Our target is a bacterial YqgF/RNase H-like domain-containing protein, with this sequence: MKKIISCDVGTKFHGFALSDSSQKFVVKSWTKRILDSSSDLICSEAVDNDVSLIAIGLPMRMSGGDSDMSIHVKSIAKKLKKRGFEVFFVDERLTTDRSLDTDERNKKSAELILEIALKKKEYQDRLLD

Our starting binder is a nanobody of 116 residues: QVQLQESGGGLVQPGGSLRLSCAASGDVSKIVTVGWYRQSPGKQRELVATIVNGVYTNHVYSVKGRFTISRENAKNAWYLQMNSLKPEDTGVYYCHAISVYDNESWGQGTQVTVSS

Predicted starting complex, target first:
Amino acid sequence: MKKIISCDVGTKFHGFALSDSSQKFVVKSWTKRILDSSSDLICSEAVDNDVSLIAIGLPMRMSGGDSDMSIHVKSIAKKLKKRGFEVFFVDERLTTDRSLDTDERNKKSAELILEIALKKKEYQDRLLD
Amino acid sequence: QVQLQESGGGLVQPGGSLRLSCAASGDVSKIVTVGWYRQSPGKQRELVATIVNGVYTNHVYSVKGRFTISRENAKNAWYLQMNSLKPEDTGVYYCHAISVYDNESWGQGTQVTVSS
């Protein structure tokens, strides 16, 4: 199976987490500062970790409509898809833990996004058969 | 920037095999996606196969099961193994690369001719 990288898109930093090649476990998480381009940073981290499948948290409003950040995330996803990546959205409304420090929150959010993506991938693979 | 050079084309009989190579130089560590395209006389250049980050391959229906795209472990060369070649596979084959920064590069092409 392919490894999955997840991304919690931020304004100053992105949070990342990486799965194993069997798509069973989160094997690491980290953060990176955004210098120039959100999509370039995500692409670079995916390349450095030999990944073609990206799970991105989608921060919709609690009402279910787009937020400014969810619109931004969708734009990032288009740029990643243009480069050839497969991109999968994870609804972030249920993944944020507001009790954590900012750095730990970014890593934990990326880990939770990845855990949800791993469960959805397994379920969706079964339905497509 | 990335420079691409194709090689390995030639004349082959139907049913034969060829292996195309695409050598990259320059900032090769930033290459995300490599594709092989082909152009027959009088036709538009068409996609044949892509490989994303050396791991995710996609082949168009007309070549699926006959052609295989791959990346060398050193991440500076890509291959197109072409088996069971048919006359309709005749054309100029181009290597194409997309970088992390959305920059695109094309090689100059290599001729593949499949004829009796």

Numbering runs straight along each chain, with no antibody scheme. Every structure here is generated by a model, and every effect on binding is computed from those structures rather than measured.

The site takes in two helical stretches of the target, around D40 to D48 and at K82 and R83, plus neighboring loops and a bit of strand. From the binder's CDR1, V32 rests on target V47 and F85, while T33 hydrogen-bonds to the backbone of target R83. In CDR2, V52 lies against target S52, G84 and F85, N53 hydrogen-bonds to the target backbone at A46 and V51, and Y56 meets target K2 and E86. CDR3 reaches both helical stretches, and framework residues R71 and K75 form salt bridges with target D50.

Each candidate is made from the best design so far, which we'll call the template.

We begin in CDR3. In this binder, Y101H is predicted to leave binding about the same. The tyrosine leans on target D40, and the histidine hydrogen-bonds to that residue instead. One kind of contact seems to stand in for the other, and we keep Y101.

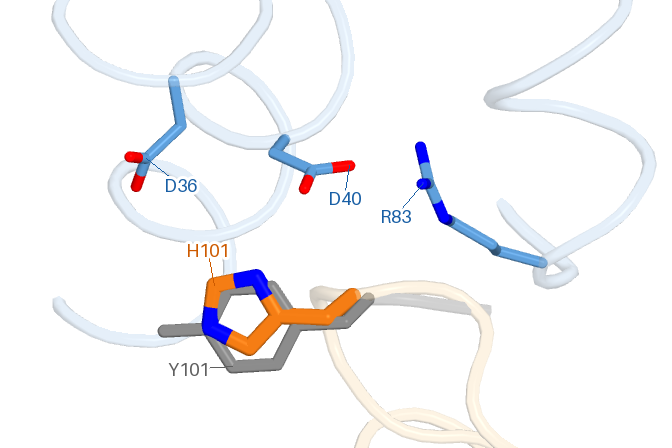
Y101H beside target D36, D40 and R83, with the old side chain in gray, the new one in orange and target residues in blue. In every panel, a dashed line is a polar contact in that particular model; the description keeps to bonds found in a majority of the models.

With N53W, in CDR2, predicted affinity is diminished versus the template. The asparagine bonds to the target backbone while nestling among target V47, D50 and V51. With tryptophan, the binder cannot be placed reliably. A plausible reading is that this bulky ring doesn't fit so close to the backbone.

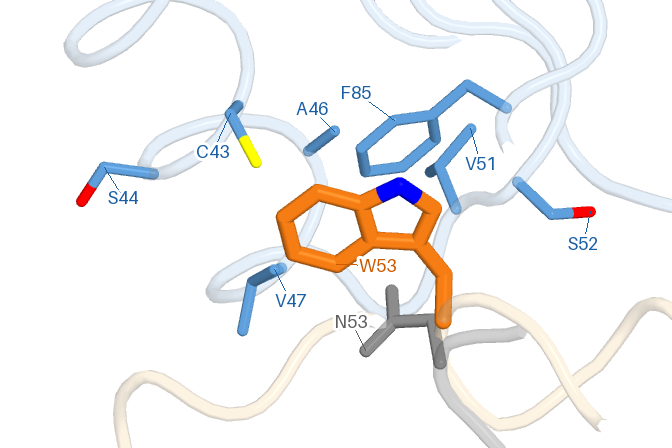
N53W overlaid on the template's pose, near target A46, V47, V51 and F85.

Relative to the template, V32K, Y56F and I98V together make the modelled interaction weaker. The original residues touch target V47 and F85, K2 and E86, and R83, respectively, and the candidate has no dependable binding geometry. Putting a charged lysine on a hydrophobic patch could be costly, but we can't separate the three mutations.

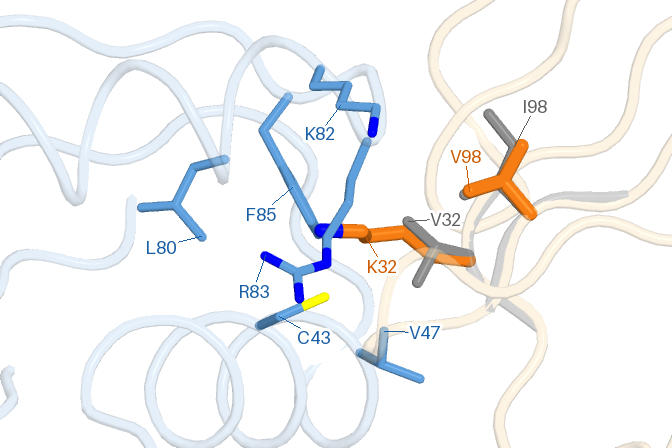
V32K and I98V overlaid on the template's pose, with target V47, K82, R83 and F85.

In CDR1, K30R boosts predicted binding. The lysine only grazes target S44, whereas the arginine hydrogen-bonds to it and forms a salt bridge with target D48. Those residues are one helical turn apart, and arginine's broad, charged tip probably spans them more easily. This candidate becomes the template.

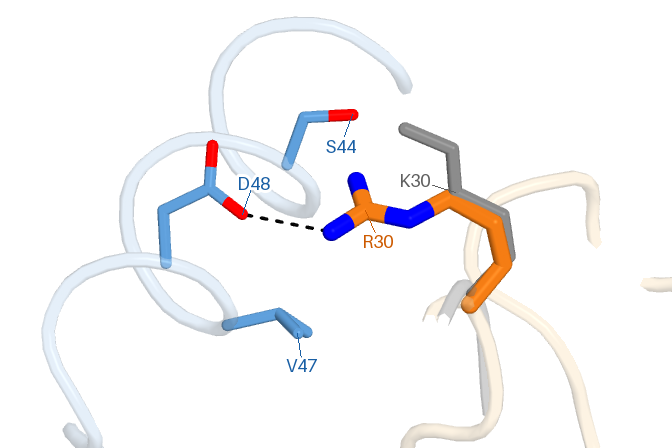
K30R with target S44, V47 and D48.

Next door, S29R lowers predicted affinity from that of the new template. Serine and arginine alike make only glancing contact with target V47. The added charge finds no steady partner, but the contacts don't explain the loss. S29 stays.

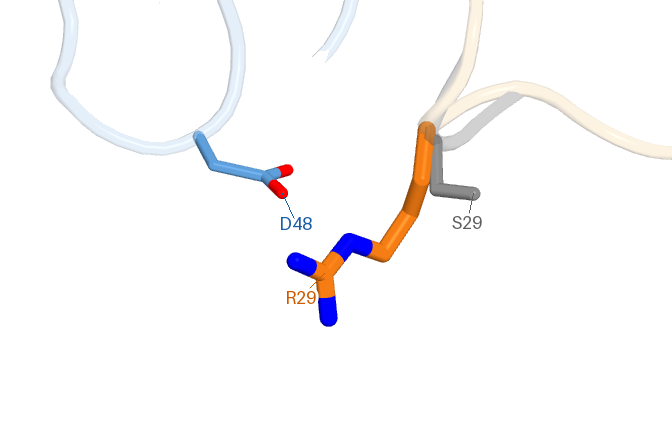
S29R shown with target D48.

Compared with the template, V32L makes the predicted interaction far weaker. Valine sits against target V47 and F85; with leucine, no trustworthy arrangement emerges. Both side chains are hydrophobic, so the likely issue is shape: leucine is longer and branches farther from the backbone.

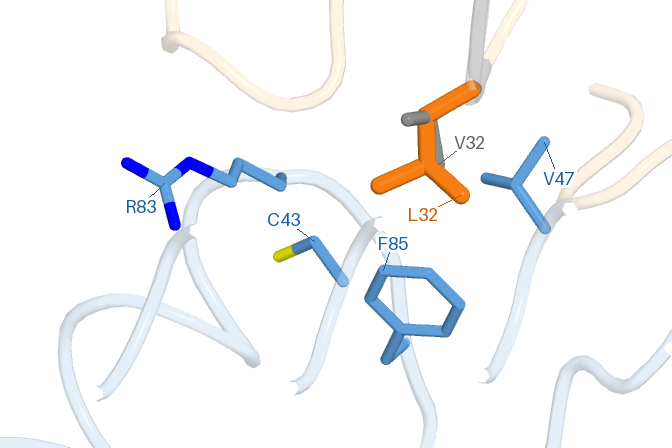
V32L superimposed on the template's pose, with target C43, V47, R83 and F85.

In this binder, V100D sharply reduces computed binding. This CDR3 valine lies along target D40, C43, S44 and V47, and its backbone hydrogen-bonds to target R83. The aspartate candidate's placement is uncertain. Presumably it gives up nonpolar packing while bringing a negative charge close to target D40.

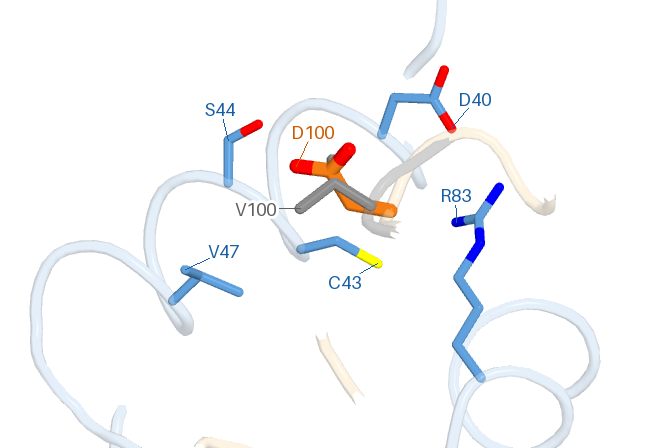
V100D superimposed on the template's pose, among target D40, C43, S44, V47 and R83.

For V32I, Y56S and T57G together, expected affinity falls far below the template's. Beforehand, V32 contacts target V47 and F85, Y56 contacts target K2, and T57 has no consistent partner. Afterward, the complex is too uncertain to read. Crowding at 32, a lost ring at 56 or a floppier CDR2 could each contribute.

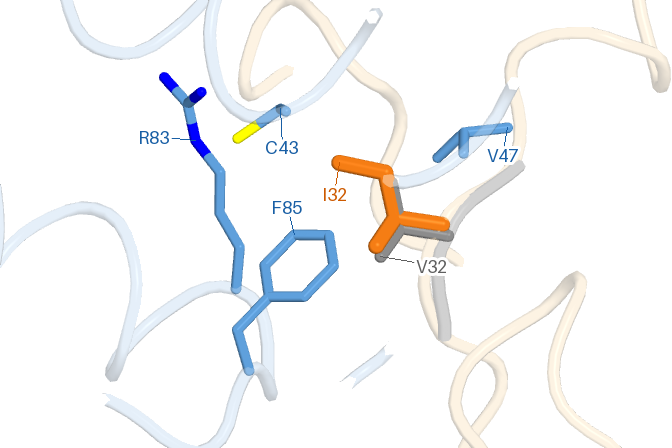
V32I with target C43, V47, R83 and F85.

Relative to the template, R30Y makes the modelled interaction much weaker. Arginine links target S44 and D48, and with tyrosine the binder finds no convincing position. A neutral ring cannot make that salt bridge, which supports the idea that arginine's charge and reach both matter here.

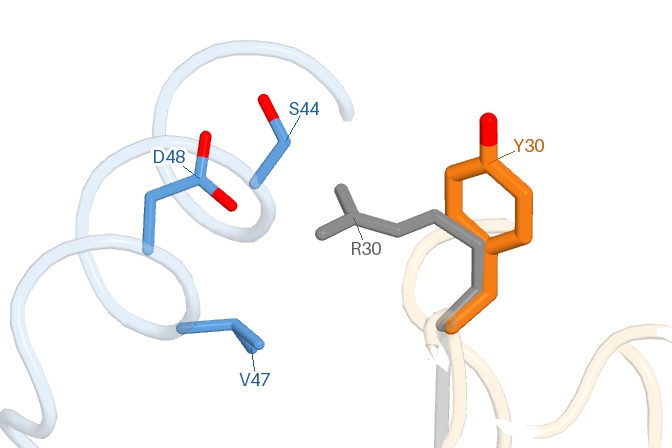
R30Y alongside target S44, V47 and D48.

Combining V32I, Y56S and V100Y greatly reduces predicted binding. These mutations alter the residues facing target V47 and F85, target K2, and the target's D40 to V47 stretch, and no new contacts can be assigned with confidence. Enlarging both valines may crowd the interface, though this candidate isolates no single cause.

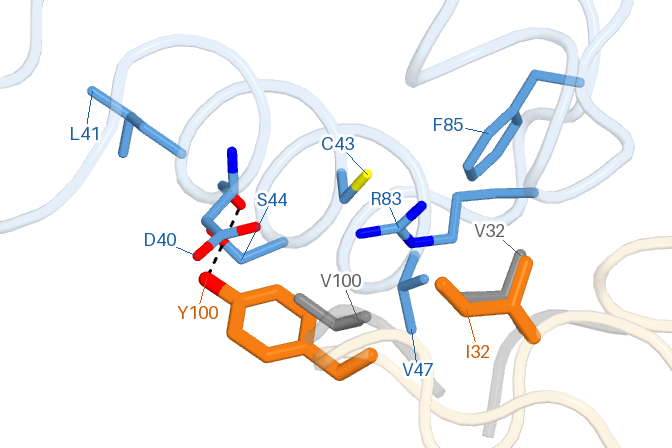
V100Y and V32I with target D40, C43, S44, V47, R83 and F85.

With D102L, in CDR3, computed affinity is greatly diminished versus the template. Aspartate forms a salt bridge with target K82 and touches R83; leucine lies against both, without the charge pairing. It's tempting to blame the missing bridge, but these contacts alone don't account for so large a drop.

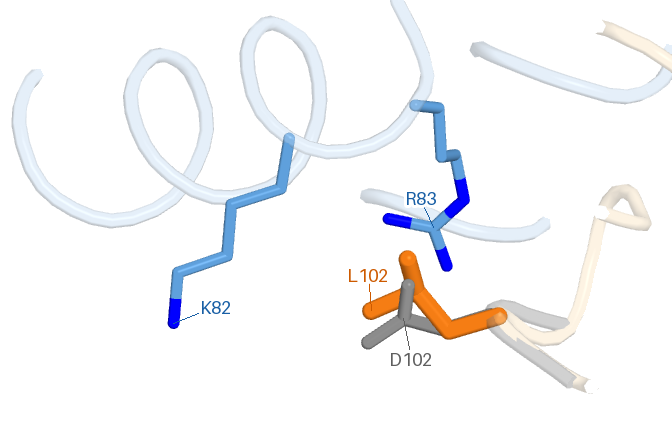
D102L beside target K82 and R83.

Against the template, Y56R makes the predicted interaction stronger. The tyrosine rests on target K2, while the arginine hydrogen-bonds to the backbone of target G84. Elsewhere, binder V55 gains contact with target S52, and binder D102 stops leaning on target R83. The benefit may come from a long, flexible hydrogen-bond donor reaching a backbone carbonyl in the loop. The template now carries R30 and R56.

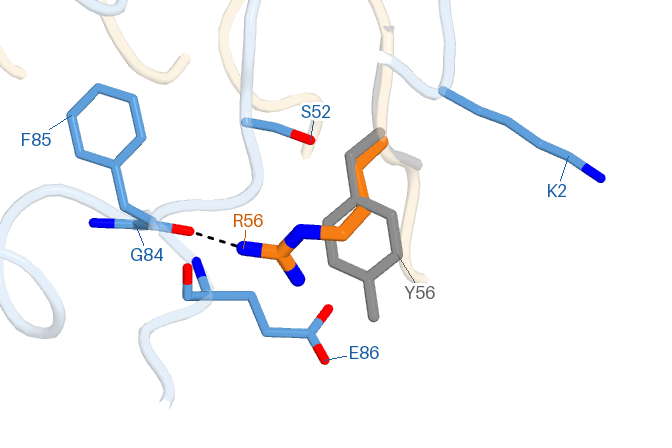
Y56R with target K2, S52, G84, F85 and E86.

In this binder, Y101M reduces predicted binding. Here the tyrosine only brushes target D40 and R83, and so does methionine. However, the binder's neighboring V100 loses contact with target V47, so the cost may be indirect, through a shift in CDR3. We keep the tyrosine.

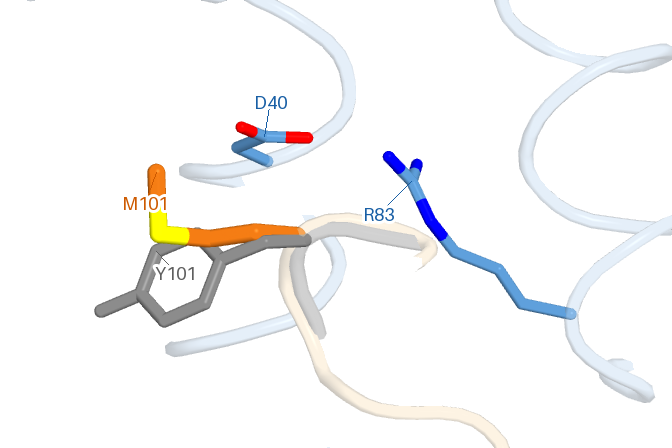
Y101M near target D40 and R83.

For R30K, T33Y and I98E together, modelled affinity drops far below the template's. R30 engages target S44 and D48, T33 bonds to the backbone of target R83, and I98 rests against that same arginine. The candidate has no well-defined docking position. We've already seen lysine trail arginine at 30, but we can't say how much the other two mutations add.

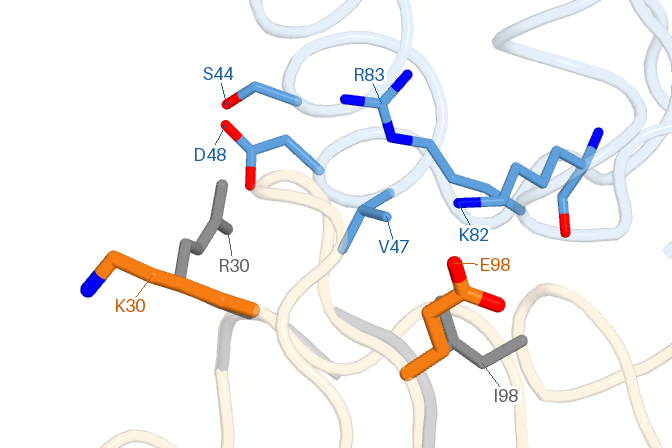
R30K and I98E overlaid on the template's pose, with target S44, D48, K82 and R83.

Relative to the template, V100I makes the computed interaction weaker. Isoleucine still touches target C43, S44 and V47, but the contact with target D40 and the backbone hydrogen bond to target R83 are gone. One extra carbon may be enough to nudge the loop out of position.

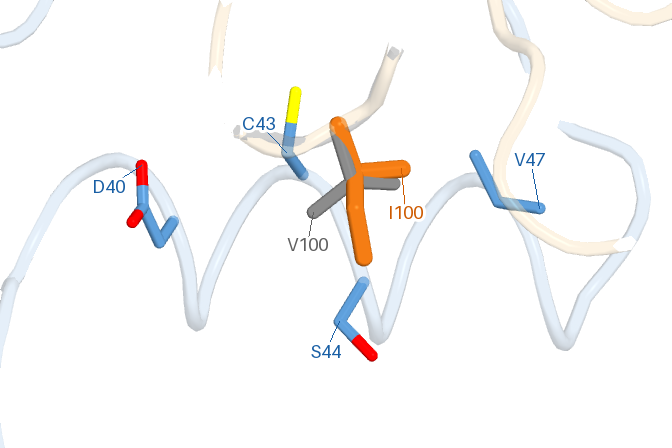
V100I against target D40, C43, S44 and V47.

In this binder, D102Y does not appreciably alter predicted binding. Aspartate touches target K82 and forms a salt bridge with it, while tyrosine lies against target K82 and R83. So the bridge appears dispensable. Leucine reached the same partners and fared far worse; perhaps a flat ring suits these long, charged side chains better. The template keeps D102.

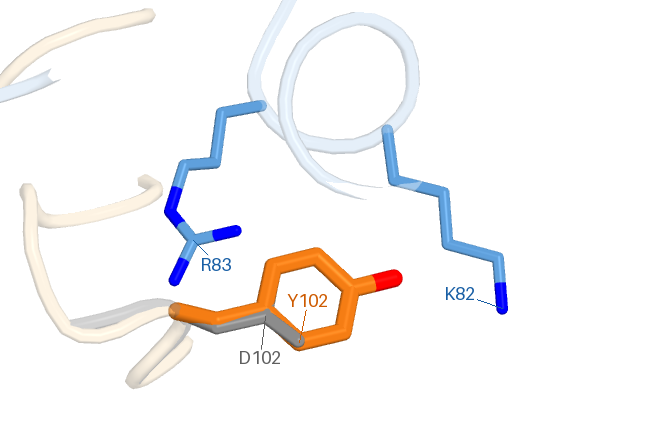
D102Y beside target K82 and R83.

With N53S, D102Y and E104H together, predicted affinity improves over the template. Serine keeps the hydrogen bond to the backbone of target V51 and the contact with D50, but lets go of A46 and V47. Y102 again trades the salt bridge for packing against target K82 and R83, and binder position 104 has no steady contact before or after.

The surroundings shift too. Binder V32 gains target R83, binder V55 moves from target S52 to D50, binder R56 picks up target S52, and binder V100 loses target V47. A smaller residue at 53 may let CDR2 settle differently, but only D102Y has been tried alone, and it was neutral. All three mutations enter the template.

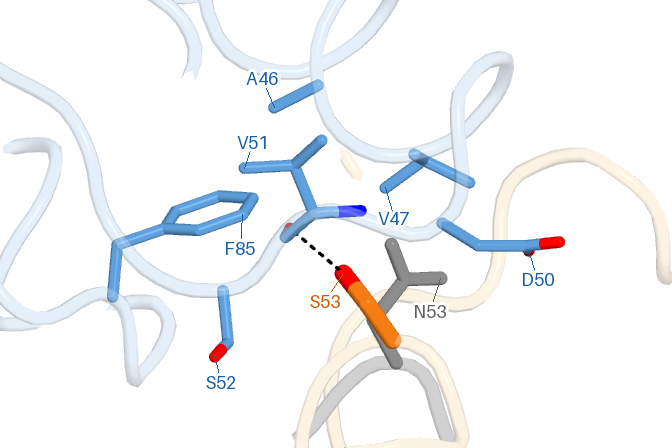
N53S with target A46, V47, D50, V51, S52 and F85.

Relative to this template, Y102D makes the predicted interaction neither stronger nor weaker. Aspartate restores the salt bridge with target K82 and gives up tyrosine's contact with target R83. That suggests the preceding gain comes from N53S, E104H or both. Y102 stays.

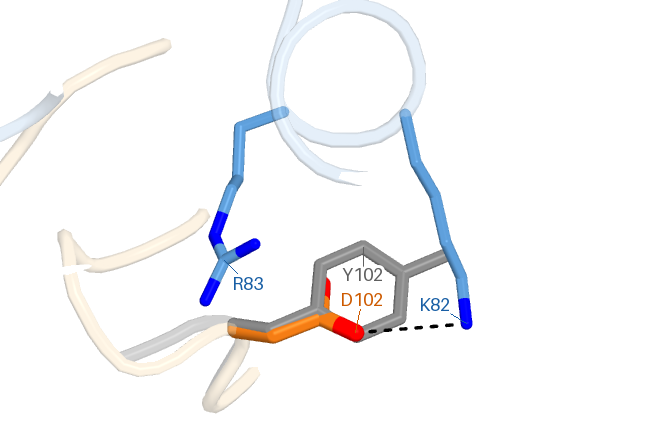
Y102D beside target K82 and R83.

Our best design therefore carries K30R, N53S, Y56R, D102Y and E104H. It is predicted to bind far better than the starting nanobody, and its interface is modelled with confidence.

Here is its sequence: QVQLQESGGGLVQPGGSLRLSCAASGDVSRIVTVGWYRQSPGKQRELVATIVSGVRTNHVYSVKGRFTISRENAKNAWYLQMNSLKPEDTGVYYCHAISVYYNHSWGQGTQVTVSS

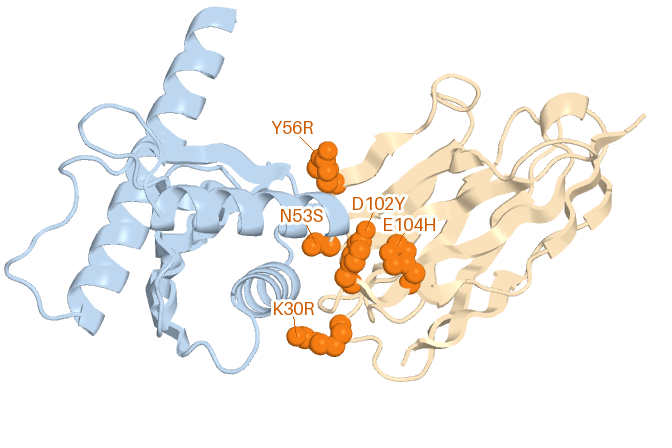
The whole final complex, with the target in pale blue, the binder in pale orange and side chains that differ from the start as orange spheres.

So what does this target want from a binder? The predictions favor compact valines at binder positions 32 and 100, the first against target V47 and F85, the second along target D40, C43 and S44. They favor arginine at 30, reaching target S44 and D48, and at 56, reaching the backbone of target G84. At binder position 53, they point to a small polar side chain that bonds to the backbone of target V51. There is some freedom in CDR3, with tyrosine or histidine at 101 and aspartate or tyrosine at 102.

The modelled interface also retains binder T33 and I98 on target R83, binder V52 on the target loops, and binder R71 and K75 paired with target D50, although none of these is tested alone.

The predictions argue against enlarging either valine at 32 or 100, even conservatively, and against aspartate at 100, tryptophan at 53, tyrosine at 30, methionine at 101 and leucine at 102. They also disfavor arginine at 29: in these models, a new arginine helps where it finds a specific partner on the target.